The target is a Nif11 domain-containing protein from the Terrabacteria group.

Target sequence: MATVEELVKQYETDKDLQNEIAKILADGKVSAMEFISFCKKHDVAISLDELPKYLEQAKALGFNIK

Starting binder sequence: DAAEAAAMFAAMSASSRRQMRLLMTLQMLETRRLKRMLAAGGLSERERRRKRRRVRIFERPESSRAYRSFARLIMREEQ

Computed backbone of the complex, before any changes:
Amino acid sequence: MATVEELVKQYETDKDLQNEIAKILADGKVSAMEFISFCKKHDVAISLDELPKYLEQAKALGFNIK
Amino acid sequence: DAAEAAAMFAAMSASSRRQMRLLMTLQMLETRRLKRMLAAGGLSERERRRKRRRVRIFERPESSRAYRSFARLIMREEQ
């Protein structure tokens, strides 16, 4: 699993990664389902039990979640 | 407000903090990509308007004091 720093570096040359990220953020909104899938694909730990609280926190920070 | 951001940061689990840092990073990357496309040219007027709108939406949290304070905390943790 790549760290955030490794993802940022990979992003610059990996068109598939660029397209995945664009899909998560389509229409200026964050797709929770696409973000969860992205985390699973890249082996980023995600807690489904905490998901409602996490989404509420993201909205409080100004993210537009669909 | 910095106090609100610190309280939120402290109340989050390590897992939630990692995921939030990732989400912030993804939004930053897409914003940079959109800005590059806008600068490079070759887009129709409709495409430029849509992409500018997306950039404005993505930068809205970044203009918030709470967001900026939180971002400093979350990005520093993952040194």

All structures and outcomes here come from computational prediction rather than measurement, and real binding may differ.

If you try L29V and P61R in the binder, what outcome would you anticipate? Essentially no change in predicted binding. V29, in helix 2, keeps leucine's contacts with target V8 and Y11 and adds I21. In helix 3, P61 rests against target G62, whereas R61 also reaches F63 and hydrogen-bonds to the backbone of G28 and G62. The extra contacts bring no net benefit, and the starting design remains the parent sequence.

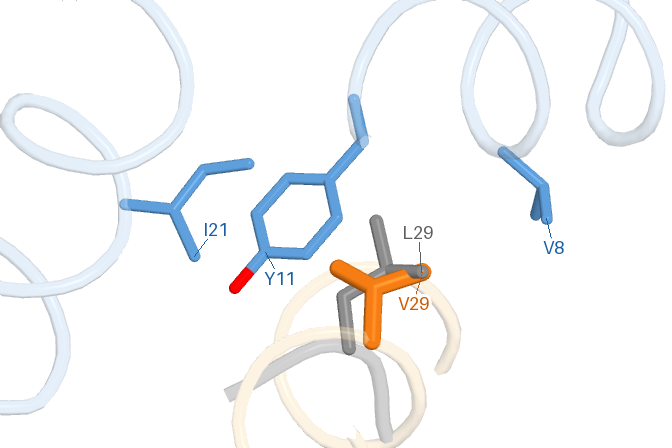
Binder substitution L29V, with the old side chain in gray, the new one in orange and target V8, Y11 and I21 in blue. Dashes in these pictures mark polar contacts in a single prediction; the discussion ignores those that don't recur across predictions.

Is the pair E30H and P61Q deleterious to binding? No, it is predicted to be advantageous, and this design becomes the parent sequence. H30, in helix 2, lies against target A22 and L25 as glutamate did, perhaps suiting these nonpolar neighbors by shedding a charge. Q61 keeps target G62, adds F63 and hydrogen-bonds to the backbone of L61. Either substitution could be responsible.

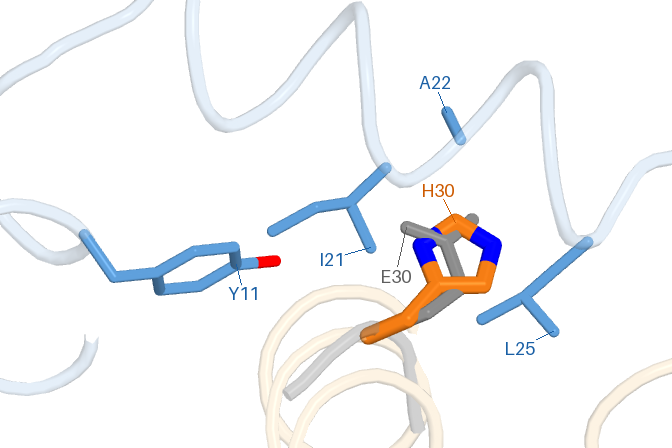
E30H near target Y11, I21, A22 and L25.

In which direction does R54E shift affinity for the target? Upward, according to the prediction, and the substitution is carried forward. In the parent sequence, R54 in helix 3 leans on target loop residue D27. Glutamate keeps that contact and adds a hydrogen bond to the D27 backbone, which may outweigh the cost of bringing like charges together.

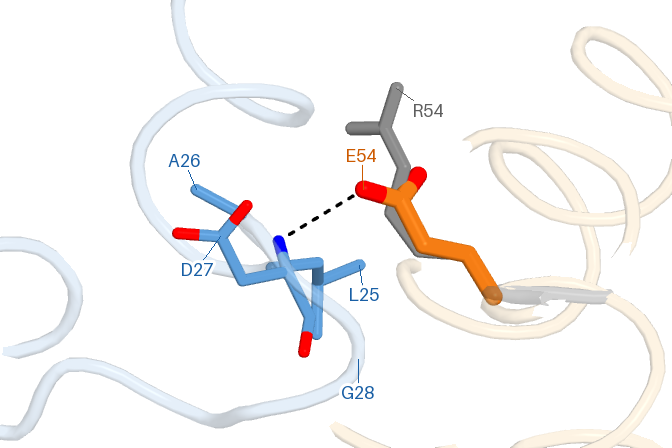
R54E beside target L25, A26, D27 and G28.

Will F58Y and Q61W let the binder engage the target more strongly? No, predicted binding is far weaker, and both are discarded. In helix 3, F58 touches target G28, while Y58 adds L25 and hydrogen-bonds to the backbone of both. W61 spreads over target G28, V30, G62, F63 and N64, trading the hydrogen bond to the L61 backbone for one to G62. The added contacts do not explain the decline, though the larger side chains may crowd these loops.

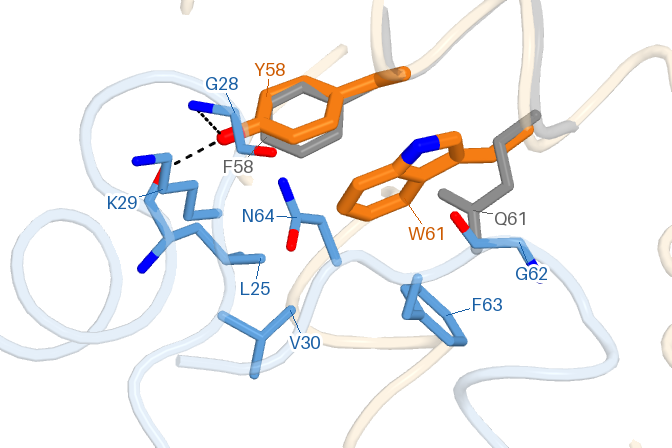
Q61W and F58Y among target L25, G28, V30, G62, F63 and N64.

Do Q19F and F70V improve complementarity with the target? No, modelled binding is about the same, so the parent sequence stands. F19, in helix 2, retains target I46 and Y54 and gains F35, but loses glutamine's hydrogen bonds to A45 and Y54. New nonpolar contact may offset the lost polar ones. In helix 4, V70 touches target L61 as phenylalanine did.

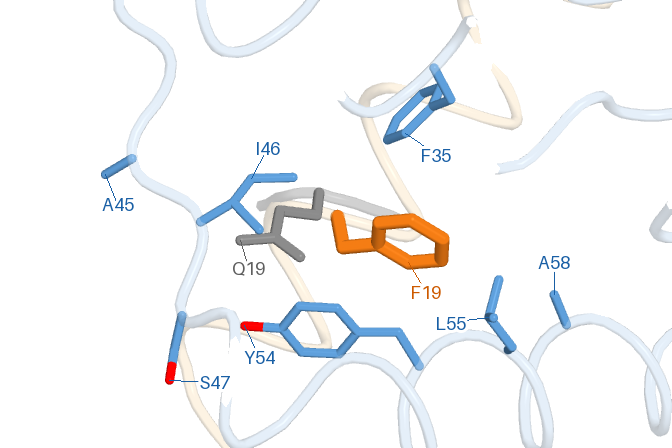
Q19F with target F35, A45, I46 and Y54.

What would you expect from A66R in the binder? Essentially no change in computed binding, and it is not adopted. A66, in helix 4, only grazes target L61. Arginine makes fuller contact and hydrogen-bonds to the A60 backbone, but fixing a long, flexible side chain in place may cost as much as it gains.

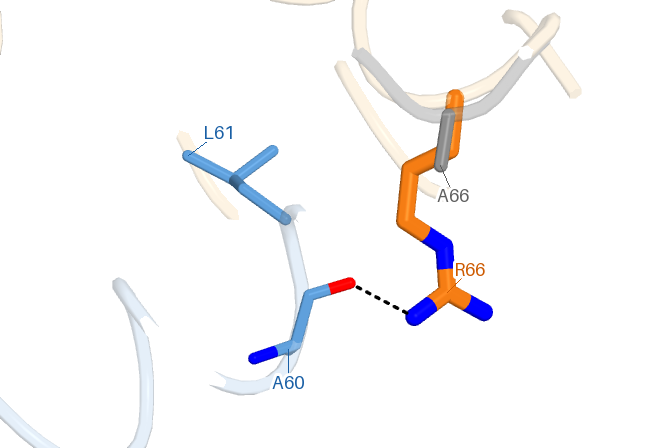
A66R next to target A60 and L61.

Is combining M8N with M24F harmful to binding? Yes, it is predicted to be deleterious, and the parent sequence is kept. M8, in helix 1, covers target Q57 and L61, but the shorter, polar asparagine retains only Q57. F24, in helix 2, adds target L61 to methionine's contact with F63, while binder M20 and Q61 lose interactions with L61. Disturbed packing around that leucine is a plausible cause, though neither substitution is tested alone.

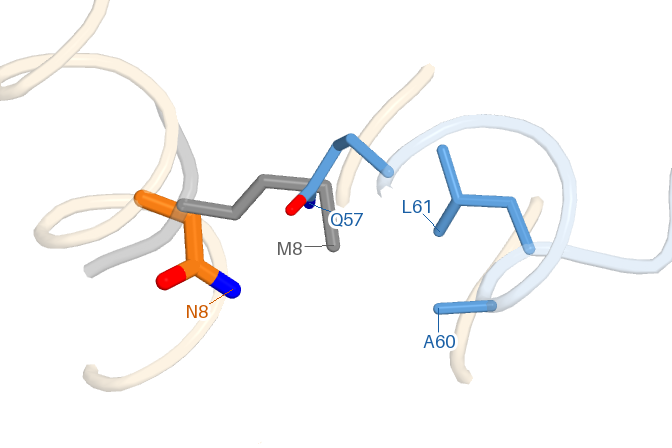
M8N near target Q57, A60 and L61.

Which way does R32K move affinity? Neither way appreciably in the prediction, so arginine stays. R32, in helix 2, forms a salt bridge with target E12, whereas lysine finds no lasting partner despite its similar charge. That bridge seems to contribute little.

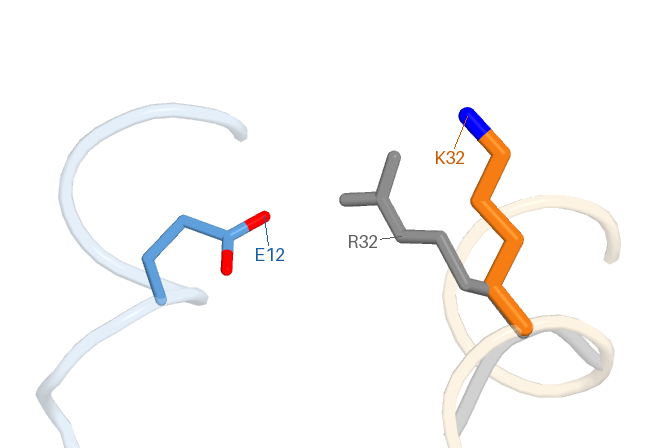
R32K with target E12.

Will E54L and Q61A give the binder a firmer hold? No, the hold is expected to weaken, and neither is retained. L54 still touches target D27, but its side chain cannot hydrogen-bond to that backbone. A61 loses the bond to target L61 and the contact with F63, merely brushing L61 and G62. Helix 3 thus gives up polar links to both loops, and either loss could matter.

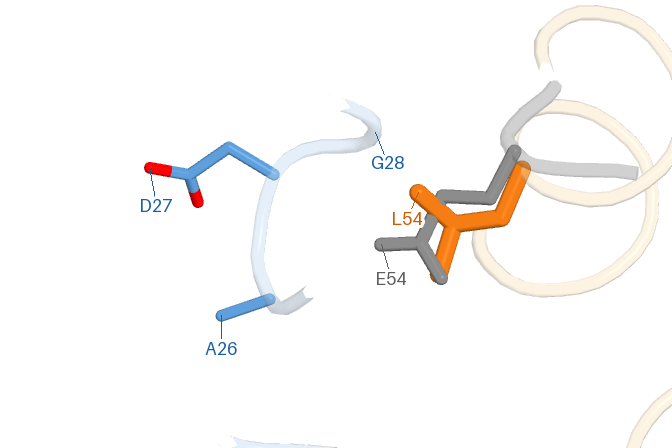
E54L beside target A26, D27 and G28.

Do M8I and Q19E make for a better fit? No, predicted binding is essentially unchanged, as is the parent sequence. I8 preserves the contacts with target Q57 and L61 and adds A60. E19 stays against target I46 and Y54, hydrogen-bonding to the backbone of I46 instead of A45. Each seems able to fill its predecessor's role.

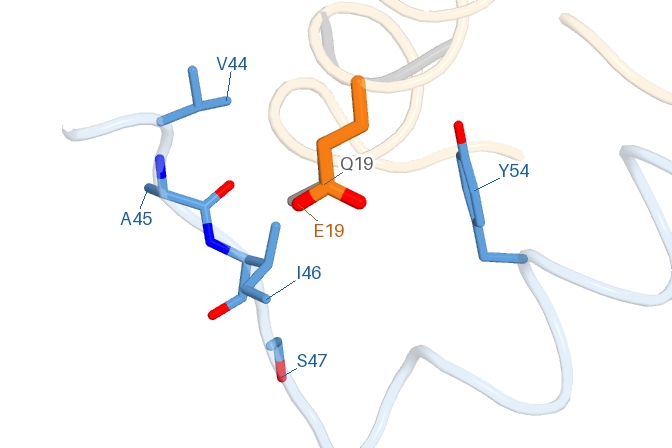
Q19E near target A45, I46 and Y54.

If you try E54Q, what outcome would you anticipate? About the same predicted binding, so E54 remains. Glutamine keeps the hydrogen bond to the backbone of target D27 while removing the like-charge pairing. This suggests that the bond matters more here than the charge.

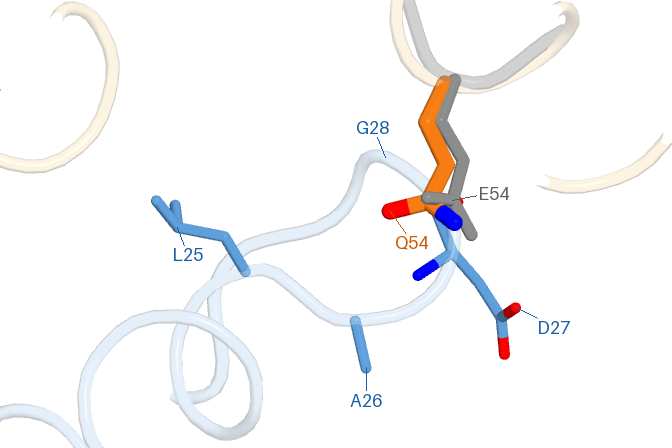
E54Q with target L25, A26, D27 and G28.

Is the pair M20L and L26Q deleterious? Yes, severely so in the prediction, and the design is set aside. Both sit in helix 2. M20 spans target Y54, Q57, A58 and L61, but leucine reaches only Y54 and A58. L26 nestles against target I21, F35 and F38, whereas glutamine keeps only I21. Lost hydrophobic packing and a polar group in a greasy pocket probably explain the drop, though their shares are unknown.

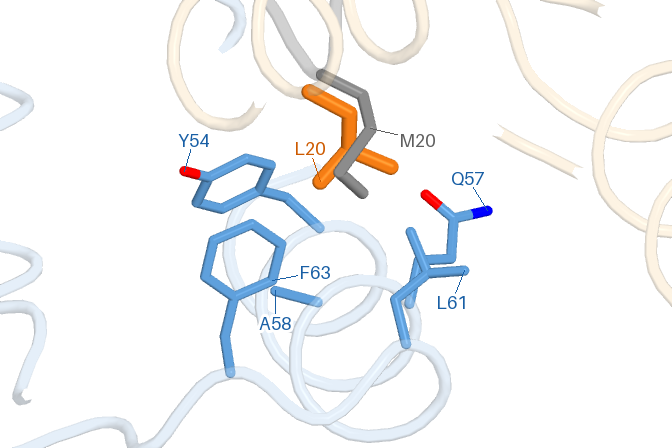
M20L among target Y54, Q57, A58, L61 and F63.

In which direction do L26V and R36H shift affinity? Neither; computed affinity holds about level, and the parent sequence stands. V26 loses target F35 but keeps I21 and F38, so a smaller side chain seems tolerable if it stays nonpolar. H36, further along helix 2, gives up arginine's salt bridge to target E12, again suggesting that this residue is a dispensable partner.

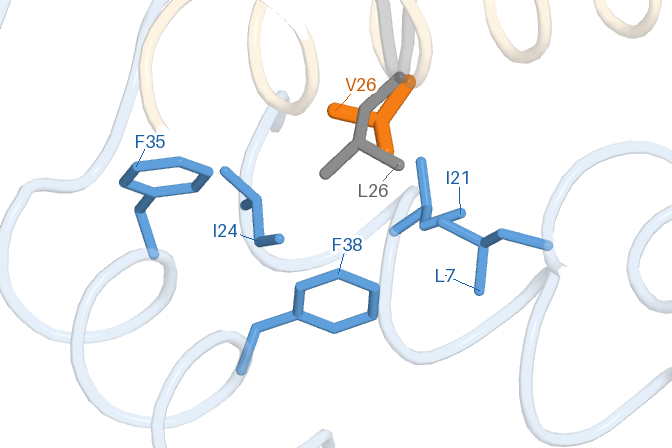
L26V near target I21, F35 and F38.

Will L26F and F58N let the binder engage the target more strongly? Yes, in the prediction, and this design becomes the parent sequence. F26 keeps target I21 and F38 and exchanges F35 for L7 and Y11, plausibly filling the hydrophobic pocket better. N58 all but abandons phenylalanine's contact with target G28. Binder Q19 also shifts, reaching target C39 and the I46 backbone. The aromatic ring at 26 is an appealing explanation, but its effect is not isolated.

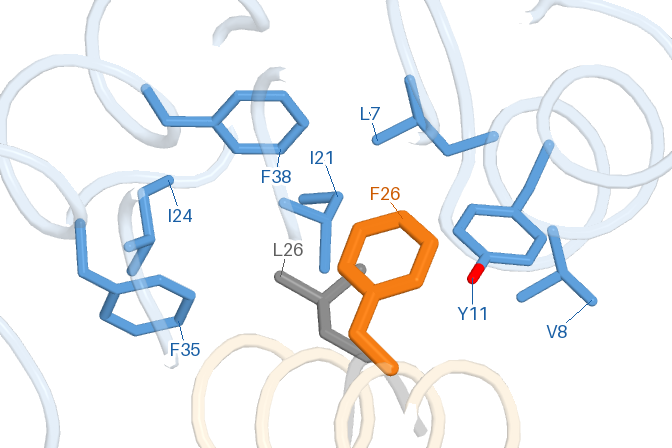
L26F among target L7, Y11, I21, F35 and F38.

Does S16E improve complementarity at the interface? No, predicted binding worsens, and serine stays. S16, early in helix 2, only skims target I46, E50 and Y54. Glutamate presses against I46 and E50 and forms a salt bridge with K53, but brings its charge close to E50, and binder M20 loses its backbone hydrogen bond to Y54. Repulsion or crowding may outweigh the new bridge.

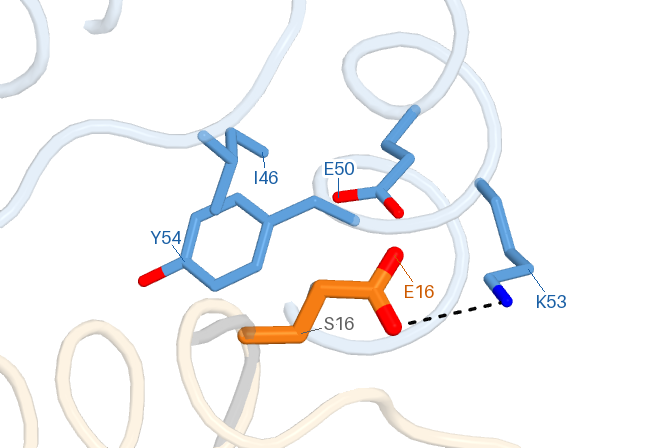
S16E with target I46, E50, K53 and Y54.

What would you expect from A11S together with F70V? Essentially no change in modelled binding, and neither is carried forward. S11, in helix 1, keeps alanine's backbone hydrogen bond to target K53 and adds a bond to Q57, while binder M12 loses contact with Q57, perhaps an even trade. V70 again preserves the contact with target L61.

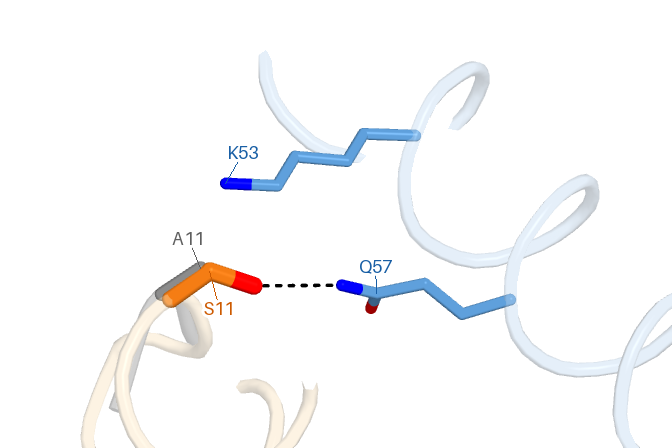
A11S beside target K53 and Q57.

Is Q19F combined with R65E deleterious? Yes, binding is predicted to decline, and the parent sequence is kept. F19 retains target F35, I46 and Y54 but loses C39 and the hydrogen bonds to I46 and Y54. Binder M20 also loses its hold on Y54. Position 65, in helix 4, makes no persistent contact with the target as either residue. Since Q19F was tolerated alongside F70V, the decline may reflect the changed parent sequence or an indirect effect of R65E.

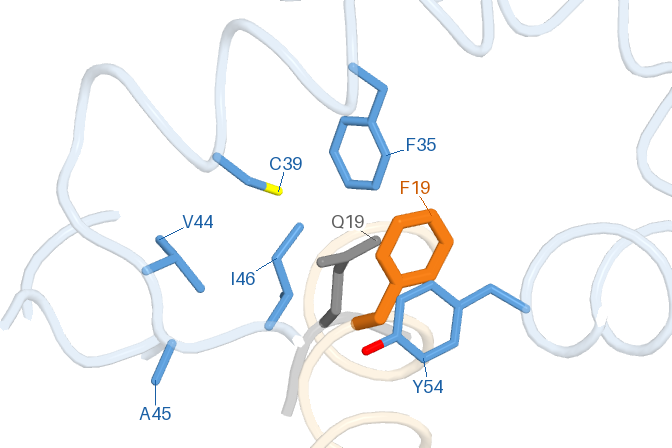
Q19F among target F35, C39, I46 and Y54.

The best design overall carries L26F, E30H, R54E, F58N and P61Q. It is predicted to bind far better than the starting design, with a confidently modelled interface.

Final binder sequence: DAAEAAAMFAAMSASSRRQMRLLMTFQMLHTRRLKRMLAAGGLSERERRRKRREVRINERQESSRAYRSFARLIMREEQ

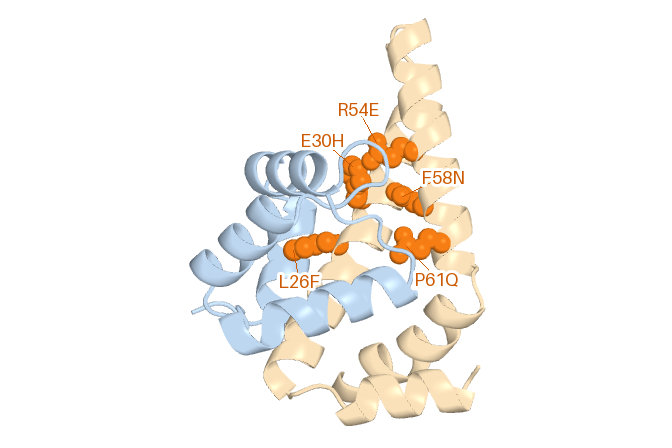
The final complex, with the target in pale blue, the binder in pale orange and side chains that differ from the start as orange spheres.

What does this target want from a binder? The predictions favor a largely hydrophobic face on helix 2. Binder M20 spans target Y54 to L61, L22 meets V4 and L7, L23 and M24 meet F63, and a nonpolar residue at 26, phenylalanine in the best design, sits among L7, Y11, I21 and F38. Methionine or isoleucine at binder position 8 helps cover target L61, and H30 lies against target A22 and L25.

Around that core, they favor polar side chains that reach the target's backbone: glutamine at binder position 19, glutamate or glutamine at 54, and glutamine at 61. Salt bridges to target E12 appear optional, and extra contacts alone guarantee nothing. The predictions argue against glutamate at binder position 16 and, on evidence from paired substitutions only, against leucine at 20 with a polar 26, asparagine at 8 with phenylalanine at 24, enlarging both 58 and 61, or removing the hydrogen bonds from both 54 and 61.